# Side-chain swaps in a nanobody against uridine kinase

The binder covers a compact patch on uridine kinase from Aquificota, where a helix near the N-terminus lies beside the end of another helix and the loop that follows it. The patch offers polar side chains and a phenylalanine flanked by two aspartates. The binder is a nanobody of 122 residues, with three recognition loops called CDR1, CDR2 and CDR3.

Target sequence: MLKNILSNNLNKKILIMPVGLSGSGKTTLYKEISGDFDIEYISFDSIRIEMFEKKTGKKVKNKEDYREAFRFVSENKIKLLPVAKEKLLKTDKKIVYIDNTNLKRKSRNKFLCVADDFLKIAIFFEPDLKKCINRQFTQNRDKTVPVSVLLEQYRMIEPPELGEFDIIIRKRLKDGENCCNNWSFKRSR

Starting nanobody: EVQLVESGGGVVQPGRSLRLSCAASGFTFRARGMHWVRQAPGKGLEWIGNIFVGGRTKYNPSLKSLVTISRDDSTNTLYLQMNSLRAEDTAIYYCARKGGGGPPDIEGLAYWGKGTLVTVSS

Co-folded model of the target and the binder:
Amino acid sequence: MLKNILSNNLNKKILIMPVGLSGSGKTTLYKEISGDFDIEYISFDSIRIEMFEKKTGKKVKNKEDYREAFRFVSENKIKLLPVAKEKLLKTDKKIVYIDNTNLKRKSRNKFLCVADDFLKIAIFFEPDLKKCINRQFTQNRDKTVPVSVLLEQYRMIEPPELGEFDIIIRKRLKDGENCCNNWSFKRSR
Amino acid sequence: EVQLVESGGGVVQPGRSLRLSCAASGFTFRARGMHWVRQAPGKGLEWIGNIFVGGRTKYNPSLKSLVTISRDDSTNTLYLQMNSLRAEDTAIYYCARKGGGGPPDIEGLAYWGKGTLVTVSS
Repeated sequence: MLKNILSNNLNKKILIMPVGLSGSGKTTLYKEISGDFDIEYISFDSIRIEMFEKKTGKKVKNKEDYREAFRFVSENKIKLLPVAKEKLLKTDKKIVYIDNTNLKRKSRNKFLCVADDFLKIAIFFEPDLKKCINRQFTQNRDKTVPVSVLLEQYRMIEPPELGEFDIIIRKRLKDGENCCNNWSFKRSR
Repeated sequence: EVQLVESGGGVVQPGRSLRLSCAASGFTFRARGMHWVRQAPGKGLEWIGNIFVGGRTKYNPSLKSLVTISRDDSTNTLYLQMNSLRAEDTAIYYCARKGGGGPPDIEGLAYWGKGTLVTVSS
């Protein structure tokens, strides 16, 4: 589904913004399509790592290293958005994938406002609050898992609209993963 | 069903060039990235490179100067141009396509042709 849409529109620049809760599969989708398409991948996480490694010489290999990179960027007040926008504007690739949380319209507009000449595609990972809560209790019964974080993200999420995007594709999270045939989409035209 | 059929192999003298073809069917060729892989006698699989939808390519750094991958989406055909062939380029050459999930590297390649033998004879 998505790959056919992409292949049919390569005469244009394409901006893909996944929208969904943390852990909903946004990065997994990128990895799935990046095998077939040459994609400019943009995320604040990857930019943090890049800048940390470049400025310190250290490599980020695990979650603790990432936390150090996050602190480094924060303490040195390094601005990530200008770097991300530069990557978007200067890339020679036809497809750009913005892998951030993208929960709010205001956050999405930081990229959309400089992408007027792009075909703009939202991938909406529909939040399934019941399933997310159930997974916390059935898979890790020994751990306290902050349901409040899931609820906060659920409250924050502003579904993408055709006034923002040219195409909206909906995707449901499944146990075990295989996400074929769970796509639906709307088109402004 | 996915089918990949390589052709153009044979015996060639060192220093010469050869173009291999891969005829694809059973899937939307223009919507998929394609790969070339080779296996020399008694050796493991060696990734040669890939071509993305839209025609951009990536190559194994050790082979980059020797090979060019191209595609013709109107005929569903993948090509491998090899130049300045050497005896160590003797191998079975395969075209391959990634599966539905999994990594973009050689372990993610789920569909393979039967291969075409290239022998560089000095």

Numbering runs sequentially along each chain and follows no antibody scheme. All structures and outcomes here are computed predictions about the interface, not measurements.

At the start, the binder's CDR1 reaches target N8 and D36, its CDR2 lies against target S7, L10 and D36 through D38, and its CDR3 touches target G35. Each mutant is built from and compared with the working design, the best sequence up to that point.

## R56K

The R56K mutant is compared with the starting nanobody, and its predicted binding is judged about equivalent. In CDR2, binder R56 rests against target D38 and forms salt bridges with target D38 and D92. Lysine keeps all of these contacts, which suggests that either long, positive side chain serves this acidic pair. The swap is not kept.

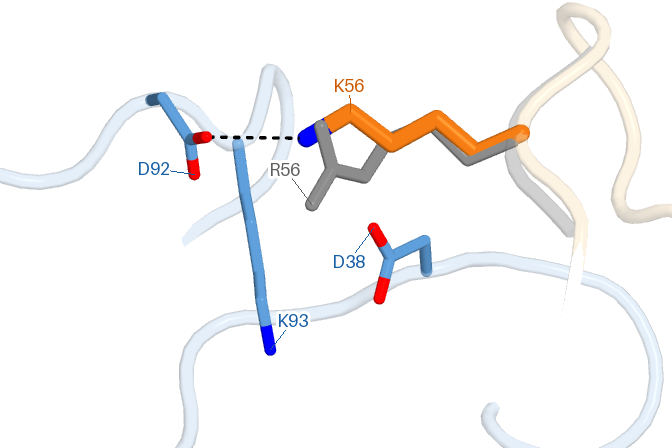
R56K near target D38, D92 and K93, with the old side chain in gray, the new one in orange and target residues in blue. Only one of the repeated predictions is pictured each time, with dashes for its possible hydrogen bonds; some don't hold up in repeat predictions, and the text doesn't count them.

## G33L+F52H

As a variant of the working design, G33L+F52H is predicted to be a far weaker binder. Before the swaps, binder G33 in CDR1 makes a backbone hydrogen bond to target D36, and binder F52 in CDR2 lies against target F37 and D38. The mutant cannot be placed reliably on the target. Leucine adds bulk and histidine brings a smaller, more polar ring, so either could be responsible. Both are set aside.

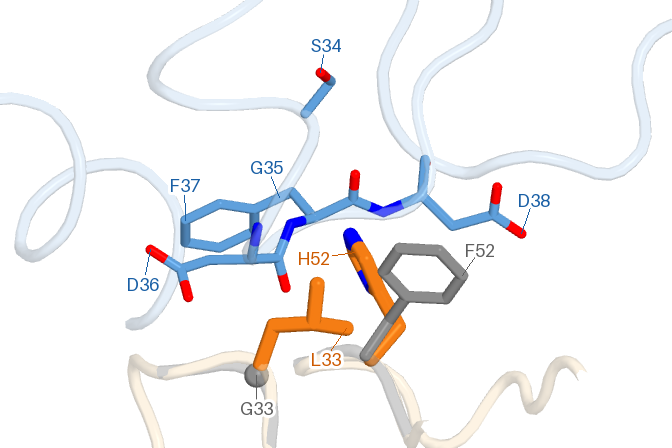
G33L+F52H laid onto the working design's pose, beside target S34 through D38.

## G33Y

Following G33Y, the nanobody is expected to bind much more weakly. The backbone hydrogen bond from binder G33 to target D36 gives way to an uncertain binding arrangement. As this swap comes alone, the loss belongs to position 33. Glycine lets a backbone approach closely, and there is probably too little room here for a tyrosine ring. The working design is unchanged.

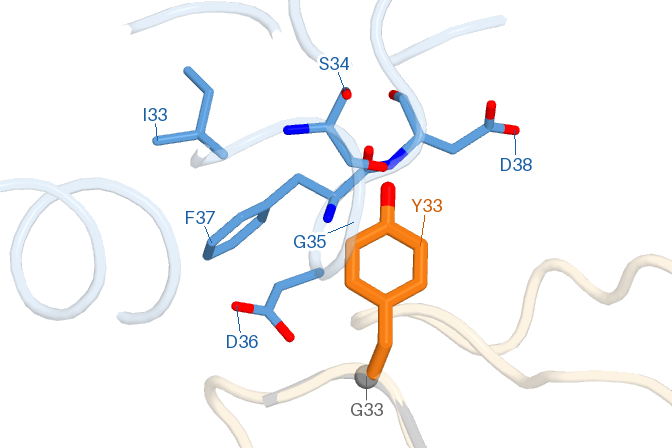
G33Y laid onto the working design's pose, beside target I33 through D38.

## R32H+F52Q

There is reason to expect that R32H+F52Q makes binding far weaker. In CDR1, binder R32 normally forms a salt bridge with target D36, while binder F52 covers target F37 and D38. No dependable complex emerges for the mutant. Histidine is mostly uncharged at neutral pH and glutamine has no aromatic face, so both contacts may suffer, but their shares cannot be separated. Neither swap is retained.

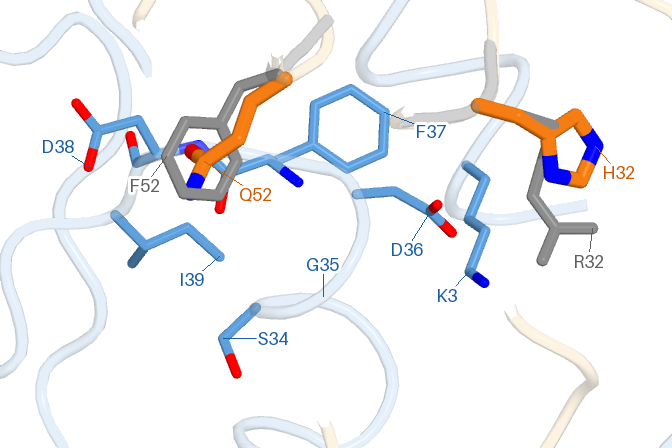
R32H+F52Q laid onto the working design's pose, with target K3 and S34 through I39.

## R32Y

Our model suggests that R32Y has little effect on recognition of the target. Binder R32 pairs with target D36 but also sits near the positive charge of target K3. Tyrosine stays against the aspartate while giving up both the salt bridge and the repulsion, and these changes may roughly cancel. Arginine stays in the working design.

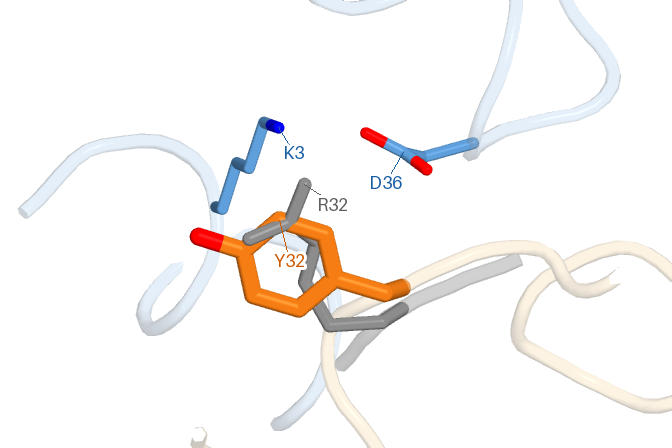
R32Y with target K3 and D36.

## R30E+R56E

Set against the working design, R30E+R56E is judged far worse in predicted binding. Binder R30 in CDR1 starts with a hydrogen bond to target N8, and binder R56 with salt bridges to target D38 and D92. With both charges reversed, the nanobody's position is unresolved. A glutamate facing two aspartates is a plausible source of repulsion, although R30E may also contribute. The pair is dropped.

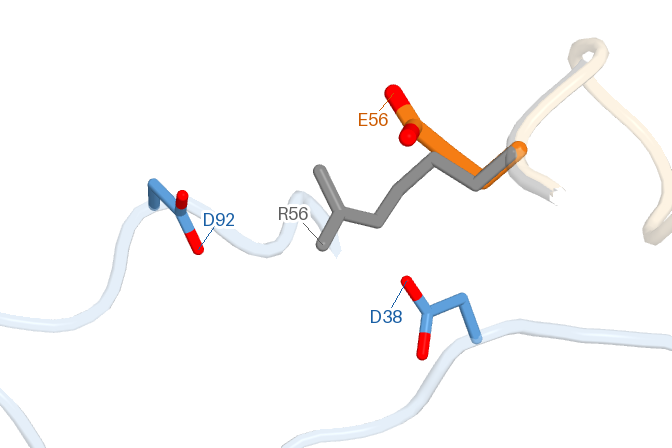
The R56E swap with target D38 and D92.

## R56L

The R56L mutant is modelled as a weaker binder than the working design. Leucine cannot reproduce the arginine's salt bridges to target D38 and D92, and the prediction settles on no trustworthy placement. A purely nonpolar side chain probably leaves these carboxylates without a polar partner. The swap is not adopted.

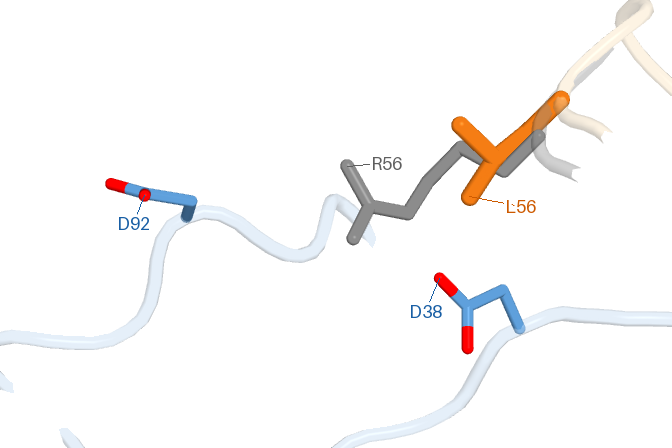
R56L with target D38 and D92.

## R56S

Following R56S, the nanobody is predicted to bind more strongly. Serine loses the salt bridges to target D38 and D92, but stays in contact with D38 and forms a hydrogen bond to it. Positive charge therefore appears dispensable at binder position 56. Arginine, lysine and serine can all donate a hydrogen bond to a carboxylate, whereas leucine and charged glutamate cannot. Serine's advantage is not obvious from the contacts, though a short side chain may cost less to hold still. R56S enters the working design.

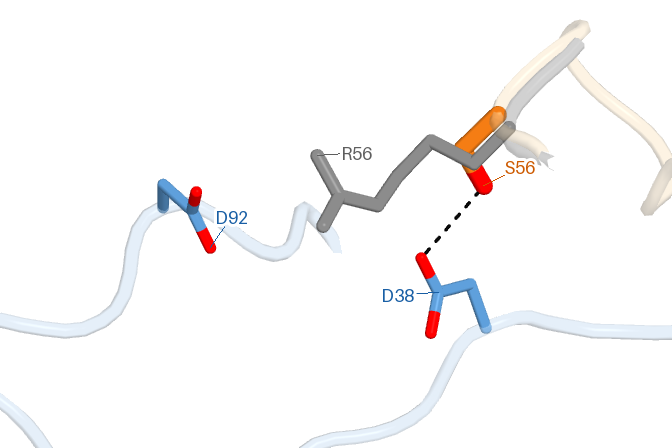
R56S with target D38 and D92.

## R32Y+F52H

We expect R32Y+F52H to make binding much weaker. In the working design, which now carries S56, binder R32 pairs with target D36 and binder F52 spans target D36, F37 and D38. The mutant's contacts are too uncertain to read. R32Y alone is about neutral in the starting nanobody, so suspicion falls on F52H, whose polar ring may cover this stretch poorly. A joint effect remains possible, and neither swap is carried forward.

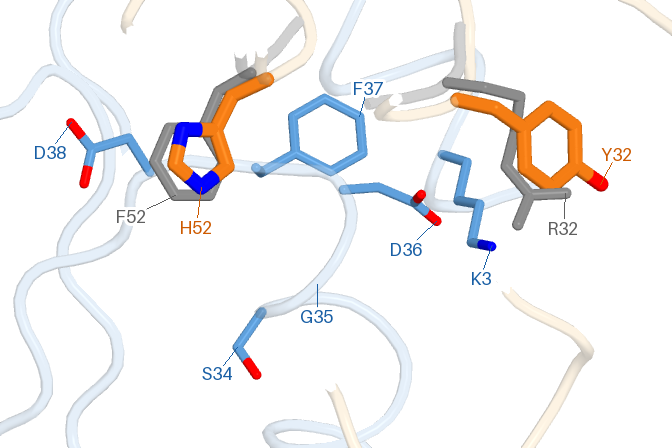
R32Y+F52H with target K3 and S34 through D38.

## A31L+L109F

Our model suggests that A31L+L109F greatly enhances recognition of the target. In CDR1, binder A31 only grazes target N4, D36 and F37, whereas leucine settles against N4. Binder position 109, in CDR3, has no lasting target contact as either leucine or phenylalanine.

Other contacts shift as well. Binder R30 gains a hydrogen bond to target N4, the backbones of binder G102 and target K31 form another, and binder K98 leaves target G35. Leucine plausibly fills space beside the target's N-terminal helix, while phenylalanine could act indirectly on the shape of CDR3. Neither swap is tested alone, so the gain belongs to the pair, and both join the working design.

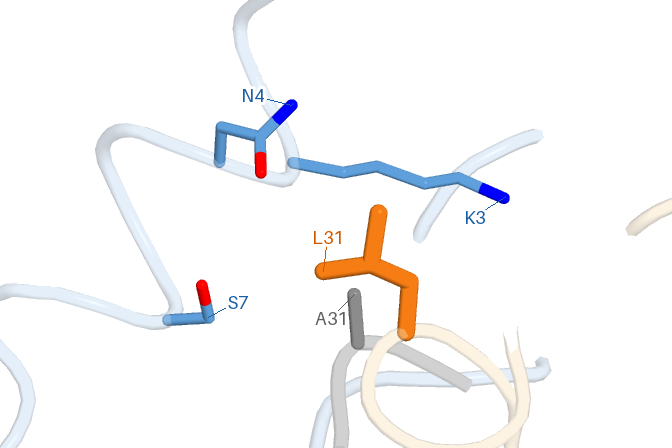
The A31L swap with target K3, N4 and S7.

## K98R

The K98R mutant is assessed against the updated working design, and its computed binding is about the same. Binder K98 in CDR3 now has no consistent contact with the target, and arginine merely brushes target G35. The backbone hydrogen bond between binder G102 and target K31 disappears with no evident net cost. The swap preserves the charge and adds little contact, and lysine is kept.

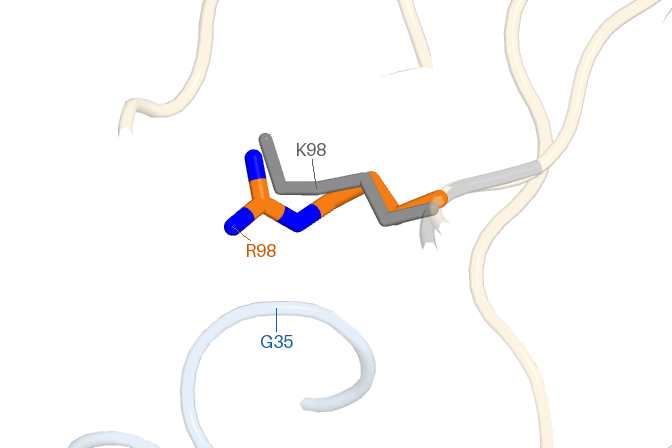
K98R with target G35.

## R32Y+K98R

As a variant of the working design, R32Y+K98R is predicted to be about equally effective. Binder Y32 gives up the salt bridge to target D36 and only skims that residue and target K3. Binder R98 now forms a salt bridge with target D36, lies against target G35 and hydrogen bonds to the backbone of target E32.

Binder L31 also gains a backbone hydrogen bond to target K3, while the one between binder G102 and target K31 is lost. The contacts seem to be redistributed without net benefit, and the working design stands.

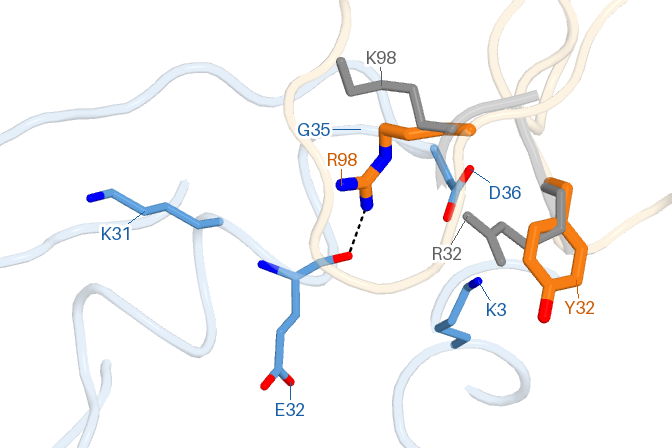
R32Y+K98R with target K3, K31, E32, G35 and D36.

## R30T+F52N

After R30T+F52N, modelled binding is far weaker. In the working design, binder R30 hydrogen bonds to target N4 and S7, and binder F52 lies across target D36 through D38. The mutant has no well-defined docking position. Threonine may be too short to reach the helix, and asparagine lacks the broad surface of a phenyl ring. Either loss could matter, and both swaps are discarded.

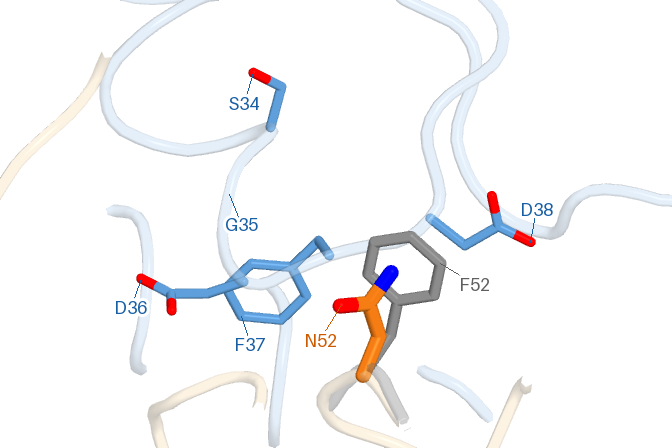
The F52N swap with target S34 through D38.

## G33A+D105G

There is reason to expect that G33A+D105G makes binding stronger. Binder A33 keeps the backbone hydrogen bond to target D36 and now also presses against that residue. A methyl group thus seems to fit where tyrosine, and possibly leucine, is too large.

Binder position 105 in CDR3 makes no persistent target contact before or after, and the backbone bond between binder G102 and target K31 is lost. Removing an aspartate could ease the approach to an acidic patch or alter the loop's flexibility, so alanine cannot take sole credit. Both swaps pass into the working design.

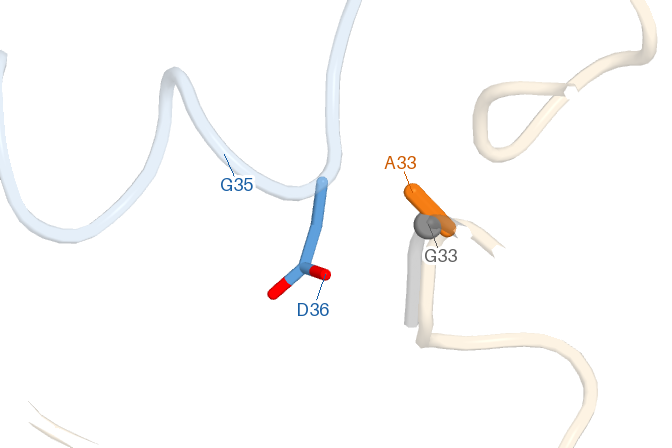
The G33A swap with target G35 and D36.

## F52P+V53I

Our model suggests that F52P+V53I severely hinders recognition of the target. Binder F52 covers target D36 through D38, while its neighbor V53 contacts target S7, D36 and F37 and shares a backbone-to-backbone hydrogen bond with D36. No credible arrangement is found after the swaps. Proline removes the aromatic ring and restricts the backbone next to that bond, and the larger isoleucine may add crowding. The two effects are not separated, and neither swap is kept.

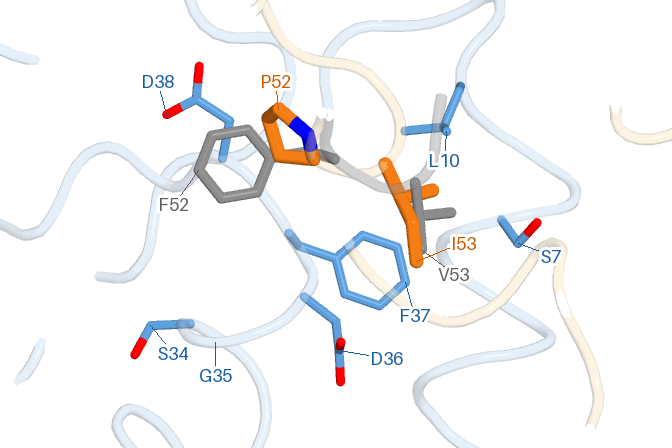
F52P+V53I with target S7, L10 and S34 through D38.

## R32Y+K98R, repeated

R32Y+K98R is now compared with the working design that carries A33 and G105, and its predicted binding is again judged about equivalent. Binder Y32 rests on target D36, without the arginine's salt bridge or its like-charge approach to target K3. Binder R98 meets target G35 but forms no salt bridge this time, and binder L31 gains a backbone hydrogen bond to target K3. A salt bridge to target D36 therefore appears optional. The pair is not adopted.

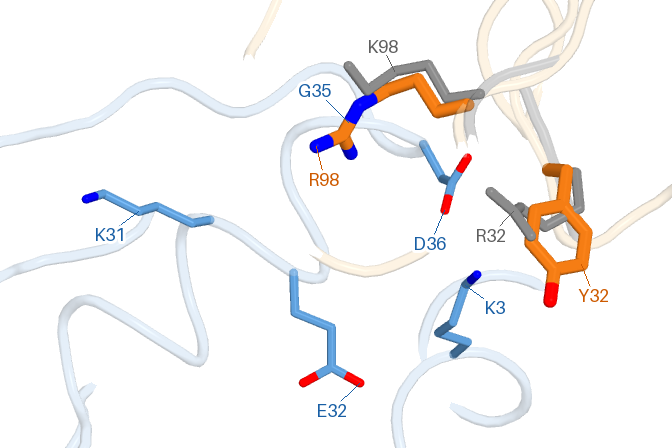
R32Y+K98R alongside target K3, K31, E32, G35 and D36.

## The resulting design and its interface

The best design overall carries A31L+G33A+R56S+D105G+L109F. It is predicted to bind far better than the starting nanobody, and its interface is modelled with confidence.

Final nanobody: EVQLVESGGGVVQPGRSLRLSCAASGFTFRLRAMHWVRQAPGKGLEWIGNIFVGGSTKYNPSLKSLVTISRDDSTNTLYLQMNSLRAEDTAIYYCARKGGGGPPGIEGFAYWGKGTLVTVSS

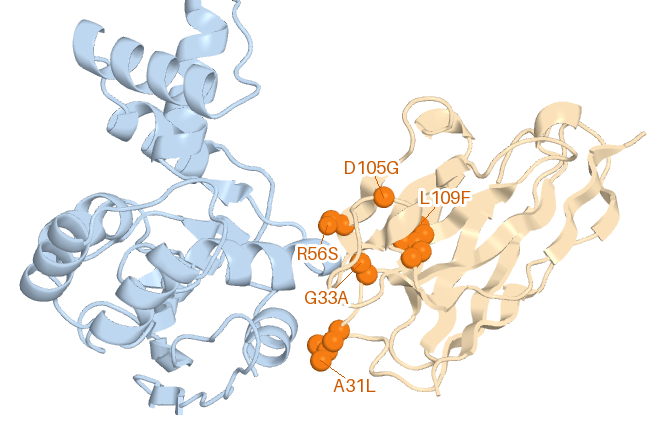
The whole final complex, with the target in pale blue, the binder in pale orange and the side chains that differ from the start as orange spheres.

The predictions favor a binder that fits closely around target D36, F37 and D38. Binder positions 33 and 53 hold target D36 through backbone hydrogen bonds, with a small side chain at 33 and valine at 53 in the best design. Phenylalanine is favored at binder position 52: every mutant that replaces it fares far worse, although each also carries a second swap. At binder position 56, the preference is for a hydrogen bond donor facing target D38, with serine ahead of arginine and lysine.

Along the target's N-terminal helix, the favored design uses binder R30 for hydrogen bonds to target N4 and S7, and binder L31 for contact with target K3 and N4. Support for binder L31 and A33 comes only together with F109 and G105, respectively. Binder position 32 accepts arginine or tyrosine, and position 98 lysine or arginine.

The predictions argue against bulk at binder position 33, polar residues or proline at 52, leucine at 56, and acidic residues at 30 and 56 together. Although the center of this patch is acidic, they favor close fit and well-placed hydrogen bonds over additional salt bridges.